Mutating a minibinder against an ImmA/IrrE family metallo-endopeptidase

The target is an ImmA/IrrE family metallo-endopeptidase from Levilactobacillus brevis.

Target sequence: MKIPNRIDILGVMYTIKFENNPKVIGEPDGSVWGYTNYESASIILRKGLKKQQREKTLVHEVMHALLHEMGQFEYCADEELICTLETGIYQILKDNEL

Starting binder sequence: SEERERLKKVVEKVAARVERILSGEEVYSGYKPRSLADQILTVIDVSARLLGRPSASELERALAEAEEKGGSRQEKLEAIRRFLQQIIDRLQ

Folding the sequences together gives this model.
């Protein structure tokens, strides 16, 4: 899967950026594999992730952005739901060559 | 309002998770899946919508204070807990 520089999520254009050690407010362990910044409409991915991990992380962050743009904040903050969506959606994308 | 109650529940859910991590009931890692980062960012956005002011700077100051004390995982989690409780208190 080729990762675009920008993605349109319900009319909001999110910029996809790559950082060496993404540090985000609220993460006590230092850096993360990725996060979604709603205020700036950006998705940050960690450089150096293996292809599968990078693609799964993108799906994960897009799900946060999508639910946020839908106004579904309870679901957006439900990390277990997001992980489940990531797993299912990524399988569909990979096994159907999307 | 109903929306206010729903959004308060979002903050309470994240606060409850932080309590489980602090108590040792949940073993936490910043690795995917289940990072706190996206949940905290959602709470910041929700609190801005409900309270009419951004709350990110409040958490930034609290985390900077934790860093000055040594920046341990425990100290950062306690700063996050206080931040979440302040939001909950404002939503009562």
């Amino acid at each position: 899967m080729k990762i675009p520089n920008r993605i349109d999520i319900l009319g909001v254009m999110y910029t996809i950026k790559f950082e060496n050690n993404p540090k985000v407010i609220g993460e006590p362990d230092g850096s993360v594999w990725g996060y979604t910044n709603y205020e700036s409409a950006s998705i940050i991915l960690r450089k150096g992730l293996k292809k599968q991990q990078r693609e799964k992380t993108l799906v994960h962050e897009v799900m946060h952005a999508l639910l946020h743009e839908m106004g579904q904040f309870e679901y957006c903050a439900d990390e277990e739901l997001i992980c489940t969506l990531e797993t299912g959606i990524y399988q569909i994308l990979k096994d159907n060559e999307l | 309002s109903e929306e206010r109650e729903r959004l308060k529940k979002v903050v309470e859910k994240v606060a409850a998770r932080v309590e489980r991590i602090l108590s040792g009931e949940e073993v936490y890692s910043g690795y995917k899946p289940r990072s706190l980062a996206d949940q905290i960012l959602t709470v910041i956005d929700v609190s801005a919508r409900l309270l009419g002011r951004p709350s990110a700077s409040e958490l930034e100051r609290a985390l900077a204070e934790a860093e000055e004390k040594g920046g341990s995982r425990q100290e950062k989690l306690e700063a996050i807990r206080r931040f979440l409780q302040q939001i909950i208190d404002r939503l009562q």

Every structure and every verdict on binding here comes from computation, and none from experiment.

1. What does Lys32→Leu, in a binder loop, do to the starting design? Result: predicted binding is essentially unchanged, and the starting design remains the parent. The lysine lies against the target's Trp33, Thr57 and His60, with a hydrogen bond to His60 and a salt bridge to Glu86. Leucine keeps no lasting contact, which suggests that these interactions add little on balance.

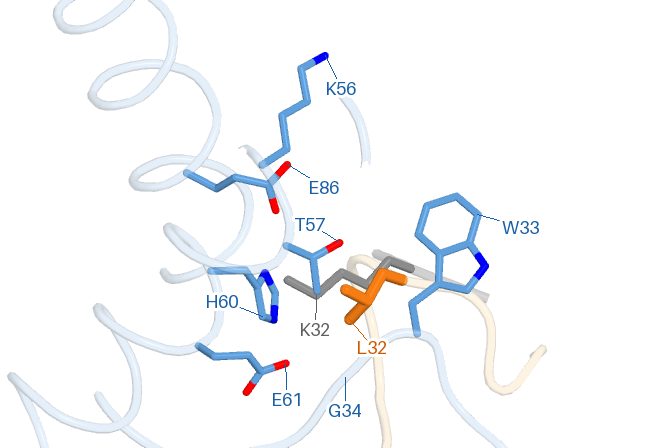
Lys32→Leu near the target's Trp33, Thr57, His60 and Glu86, with the old side chain in gray, the new one in orange and target residues in blue. Only one of the repeated predictions is pictured each time, with dashes for its possible hydrogen bonds; the text goes by what most predictions agree on, which may be fewer bonds.

2. How does Leu36→Ala, in the binder's second helix, compare with the parent? Result: a large predicted loss, so leucine stays. Leu36 rests on the target's Pro28, whereas alanine only grazes Gly26. The binder's Tyr28 and Gly30 also lose contacts with the same target loop, despite new contacts elsewhere. The leucine's nonpolar bulk probably helps seat that loop against the binder.

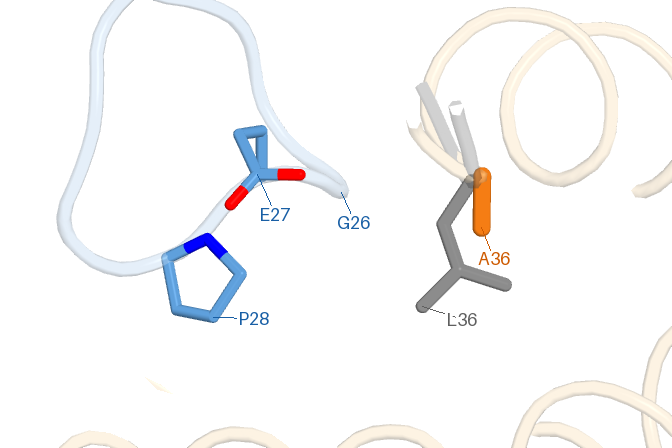
Leu36→Ala beside the target's Gly26, Glu27 and Pro28.

3. What follows from Arg6→Gln in the binder's first helix? Result: no real change is predicted, and the parent is kept. In this parent, Arg6 has no stable contact with the target. Glutamine hydrogen-bonds to the backbone of the target's Gly71 and touches Phe73, but the binder's Leu7 leaves Phe73 and its Lys32 loses a salt bridge. The additions and losses may cancel.

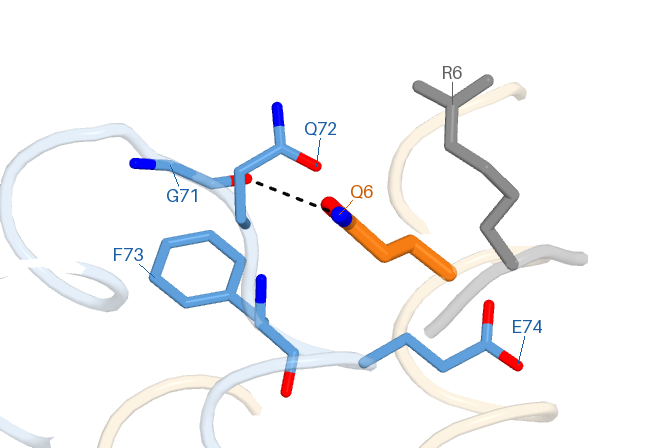
Arg6→Gln with the target's Gly71, Phe73 and Glu74.

4. How does the binder fare with Lys32→Gln in its loop? Result: the variant is predicted to be level with the parent and is not adopted. Glutamine only brushes the target's Trp33, giving up the lysine's bonds to His60 and Glu86, while the binder's Pro33 gains a backbone hydrogen bond to His60. With both a nonpolar and a neutral polar replacement tolerated, the positive charge seems dispensable here.

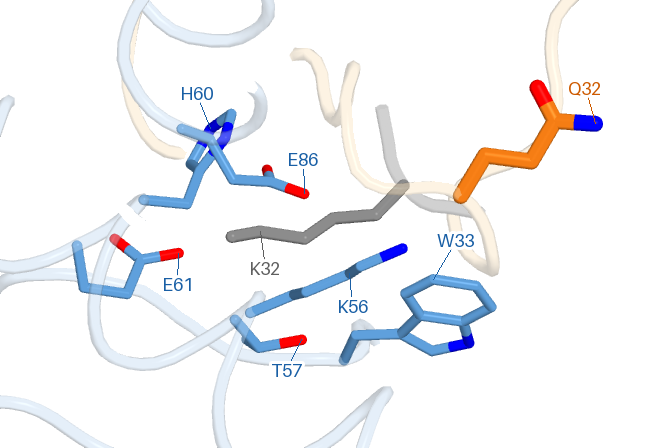
Lys32→Gln near the target's Trp33, His60 and Glu86.

5. What is the effect of Leu7→Phe in the binder's first helix? Result: a predicted gain, and this variant becomes the parent. Both side chains contact the target's Phe73, but an aromatic ring offers it a broader nonpolar surface. The binder's Glu3 and Arg6 now reach Phe73 too, and Arg6 forms a salt bridge with the target's Glu74. A closer fit along this helix probably outweighs the contacts lost elsewhere.

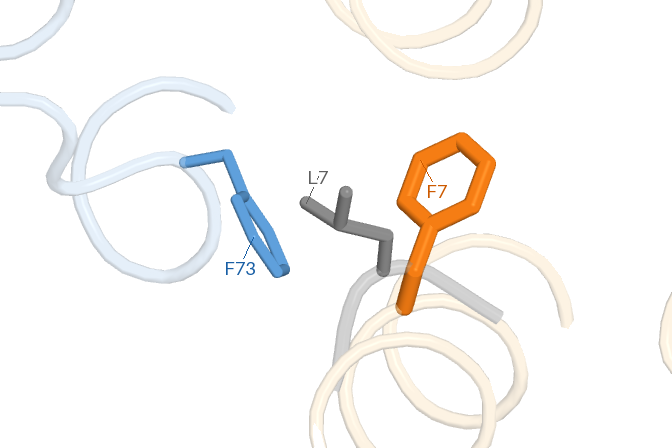
Leu7→Phe next to the target's Phe73.

6. With Phe7 in the binder, what does the neighboring Arg6→Asp do? Result: the prediction is a loss, and arginine is retained. Arg6 now lies along the target's Phe73 and Glu74 and pairs with the latter's charge. Aspartate holds neither residue, and the binder's Glu3 also comes off Phe73. A short, negative side chain is probably a poor match for a nearby glutamate.

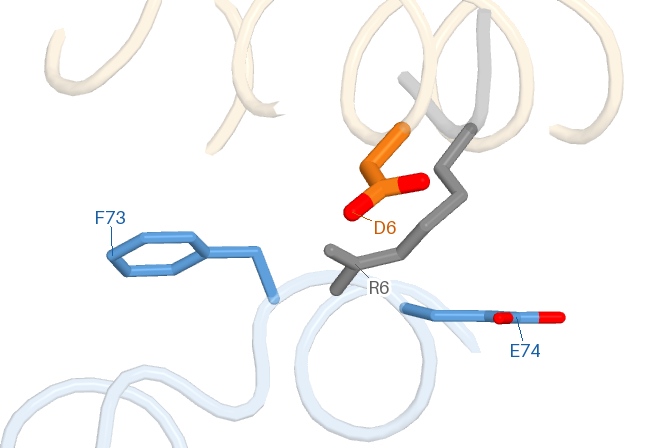
Arg6→Asp beside the target's Phe73 and Glu74.

7. What comes of Arg34→Tyr + Thr42→Val, in the binder's loop and second helix? Result: together they bring a predicted gain, and both pass into the new parent. Arg34 has a salt bridge to the target's Glu80 and touches Cys83; tyrosine instead spreads across Glu79, Glu80 and Cys83. Valine, shaped much like threonine, keeps contact with the target's Cys76 and Ala77 and trades a hydrogen bond to its Tyr38 for nonpolar contact. Better packing is a plausible reason, but neither mutation can be credited alone.

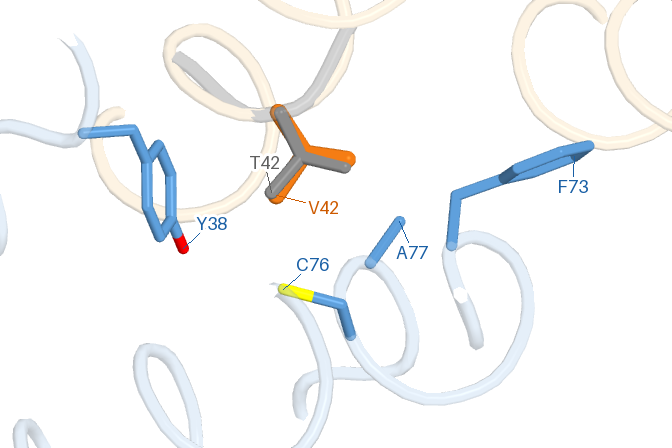
Thr42→Val among the target's Tyr38, Phe73, Cys76 and Ala77.

8. Does Arg4→Lys, near the start of the binder's first helix, alter anything? Result: the predicted effect is neutral, and the parent stands. Neither side chain makes a persistent contact with the target. The mutation preserves a positive charge away from the interface, so it probably has little to act on.

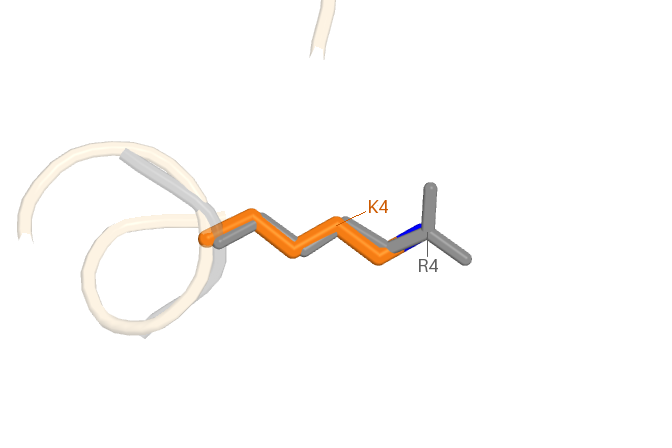
Arg4→Lys, with no target residue near enough to be drawn.

9. How does Tyr34→Ala in the binder's loop turn out? Result: it gives a predicted loss, so Tyr34 remains. The tyrosine covers the target's Glu79, Glu80 and Cys83, while alanine makes only glancing contact with His60, Glu79 and Cys83. The binder's Glu3 and Arg6 also slip off the target's Phe73. Bulk at position 34 appears useful, although this does not show whether tyrosine beats the original arginine.

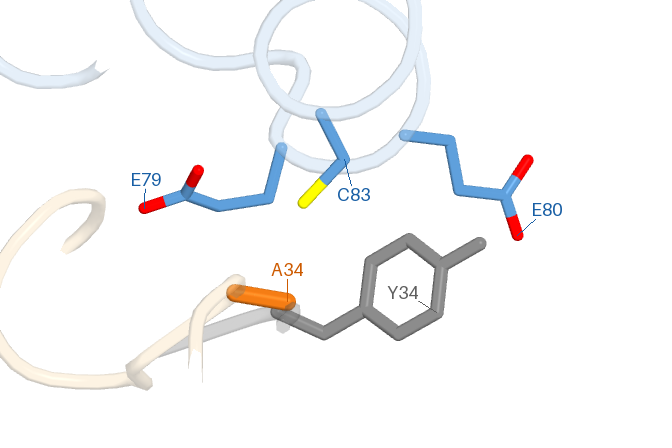
Tyr34→Ala facing the target's Glu79, Glu80 and Cys83.

10. What happens with Gln39→Lys in the binder's second helix? Result: a large loss is predicted, and the variant is set aside. Both side chains hydrogen-bond to the backbone of the target's Ala77, but only glutamine also lies against Glu79. The binder's Gly30 loses its backbone hydrogen bond to the target's Asp29 as well. Although acidic target residues are close, lysine forms no salt bridge, so the site may suit a neutral amide better than a charge.

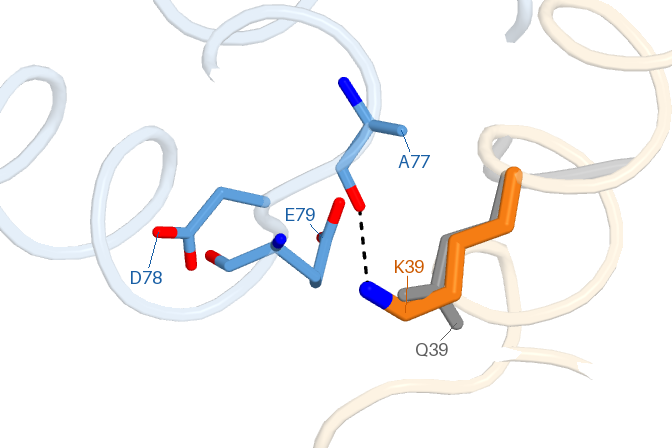
Gln39→Lys beside the target's Ala77, Asp78 and Glu79.

11. Where does Tyr28→His, in the binder's loop, leave the design? Result: with a predicted loss, and tyrosine is kept. Histidine preserves the hydrogen bond to the target's Glu27 but lacks tyrosine's packing along Glu27, Pro28 and Asp29. The binder's first helix also sheds contacts with the target's Phe73. The larger ring seems to supply something that the hydrogen bond alone cannot.

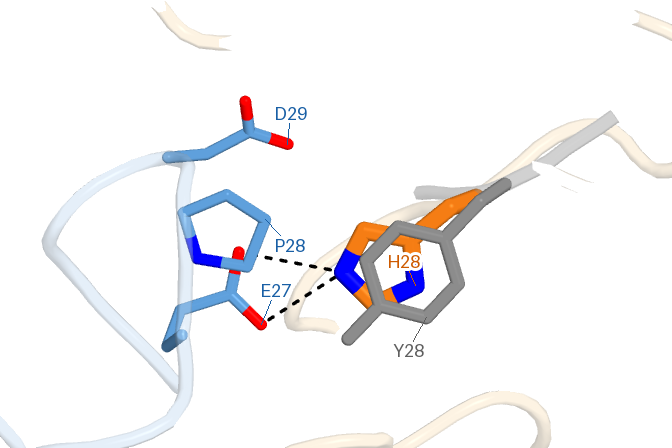
Tyr28→His along the target's Glu27, Pro28 and Asp29.

12. What do Arg17→Lys + Asp45→Glu, in the binder's first and second helices, do together? Result: the pair produces a large predicted loss, and neither is carried forward. Arg17 only skims the target's Glu79, and lysine has no regular partner. Asp45 touches the target's Tyr38 and hydrogen-bonds to His68; the longer glutamate touches both but loses the bond. That bond may need aspartate's shorter reach, but the loss cannot be assigned to either mutation.

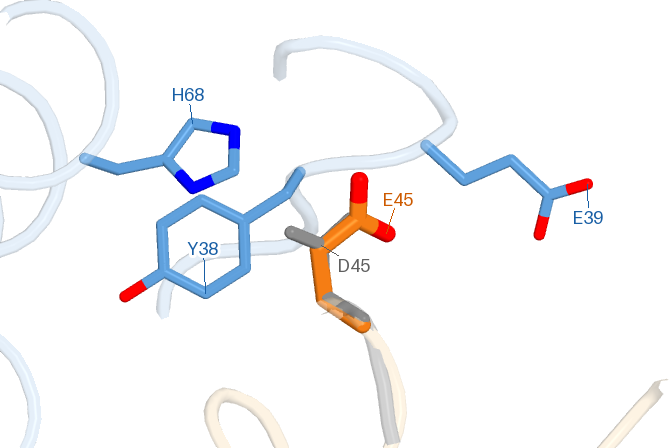
Asp45→Glu with the target's Tyr38, Glu39 and His68.

13. What does Arg6→Val do in the binder's first helix? Result: this is a predicted loss, leaving the parent in place. Valine still contacts the target's Phe73 and Glu74 but cannot form the salt bridge to Glu74. Both valine and aspartate remove that bridge and fare worse, which suggests it matters. The earlier glutamine variant fits this reading, since its parent, with Leu7, had no such bridge to lose.

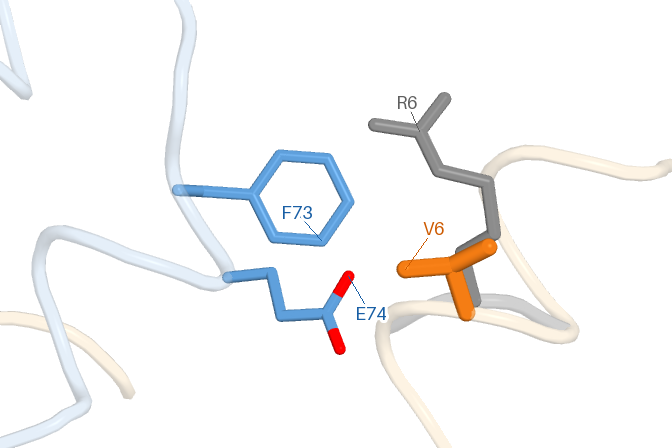
Arg6→Val next to the target's Phe73 and Glu74.

14. How does Ala37→Val in the binder's second helix affect the design? Result: a predicted loss follows, and alanine stays. Ala37 sits against the target's Val24 and Glu27, while valine retains only Val24. Nearby, the binder's Leu36 parts from the target's Pro28 and its Tyr34 from Glu80. The branched side chain may be too bulky for this space, pushing the surfaces apart.

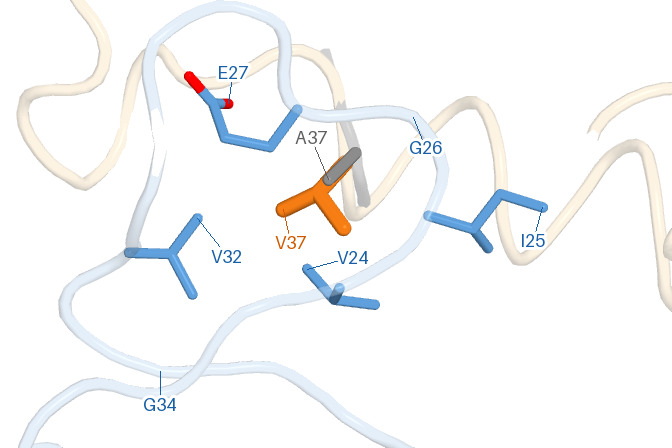
Ala37→Val beside the target's Val24, Gly26 and Glu27.

15. What is the outcome of Leu59→Tyr in the binder's third helix? Result: the variant shows a predicted loss and is dropped. Leucine meets the target's Ile25, a natural pairing of aliphatic side chains, whereas tyrosine finds no consistent contact. The binder's Ile44 also loses Ile25, and its Leu36 loses Pro28. The long, rigid aromatic group probably disturbs the nonpolar surface that receives this target loop.

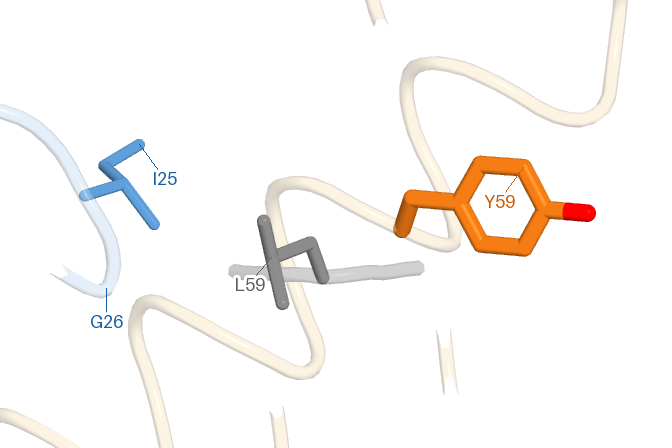
Leu59→Tyr near the target's Ile25 and Gly26.

16. Does Lys76→Arg in the binder's fourth helix make a difference? Result: predicted binding stays about the same, so the parent keeps lysine. Both side chains lie against the target's Pro28, and arginine adds a hydrogen bond to that residue's backbone. Either long, basic side chain seems able to cover the proline, and the extra bond brings no evident benefit.

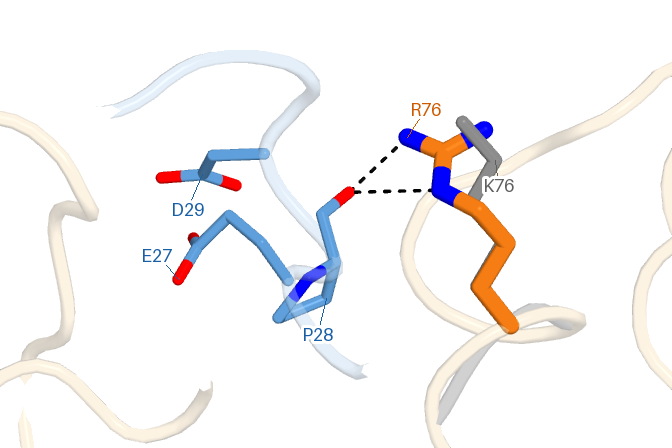
Lys76→Arg with the target's Glu27, Pro28 and Asp29.

17. How does Arg17→Gln in the binder's first helix fare? Result: it causes a large predicted loss, and Arg17 is retained. The arginine's faint contact with the target's Glu79 disappears, too small a change to explain the outcome. Elsewhere, the binder's Gln39 loses its hydrogen bond to the target's Ala77, and its Val10 leaves Phe73. Arg17 may support the binding arrangement indirectly. The earlier variant with Lys17 also fared much worse, though it carried a second mutation.

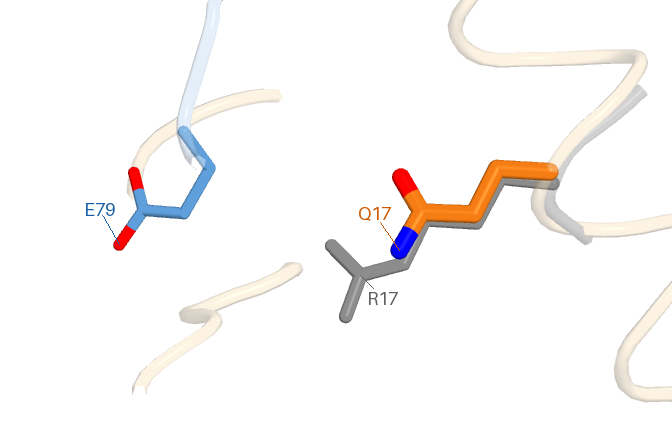
Arg17→Gln near the target's Glu79.

18. What does Asp38→Ala do in the binder's second helix? Result: a predicted gain, and the mutation is carried forward. Aspartate hydrogen-bonds to the target's His60 and His64, but it also sits close to the like charges of Glu61 and Glu79. Alanine gives up the bonds while still touching His64 and Glu79. The binder's Ala37 and Glu67 gain hydrogen bonds to the backbone of the target's Gly26, and its Lys32 loses contacts. Relief from charge repulsion probably outweighs what is given up.

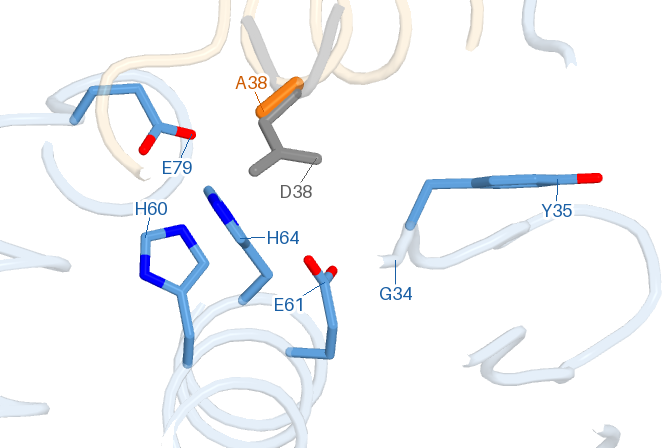
Asp38→Ala among the target's His60, Glu61, His64 and Glu79.

The best design overall is this last variant, which carries Leu7→Phe + Arg34→Tyr + Asp38→Ala + Thr42→Val. It shows a large predicted gain over the starting design, and its interface is modelled with confidence.

Final binder sequence: SEERERFKKVVEKVAARVERILSGEEVYSGYKPYSLAAQILVVIDVSARLLGRPSASELERALAEAEEKGGSRQEKLEAIRRFLQQIIDRLQ

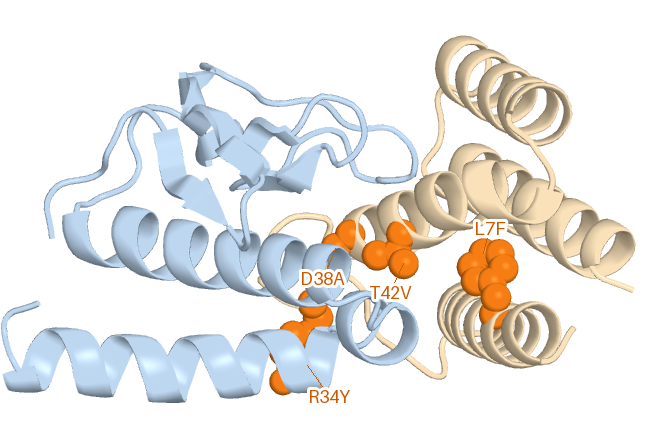
The whole final complex, with the target in pale blue, the binder in pale orange and the side chains that differ from the start as orange spheres.

The predictions favor a binder that packs closely around the target's loop from Val24 to Asp29. That calls for a large ring such as tyrosine at binder position 28, leucine at 36 and a small alanine at 37. Leucine is preferred to tyrosine at 59, and either lysine or arginine serves at 76. The target's Phe73 and Glu74 form another anchor, best met by phenylalanine at binder position 7 and, alongside it, arginine at 6.

Near the target's histidines and its acidic residues, the predictions favor a small, uncharged side chain at binder position 38, glutamine at 39, a bulky tyrosine over alanine at 34, and keeping Arg17. Val42 and Asp45 belong to the best design, though neither position was tested alone. Binder position 32 tolerates leucine and glutamine, and position 4 tolerates lysine.

The changes to avoid, according to these predictions, are shrinking binder residues 28, 34 or 36, enlarging 37 or 59, putting lysine at 39, and giving up the arginines at 6 and 17. A negative charge facing the target's Glu61 and Glu79 is also disfavored, even when it brings hydrogen bonds with it.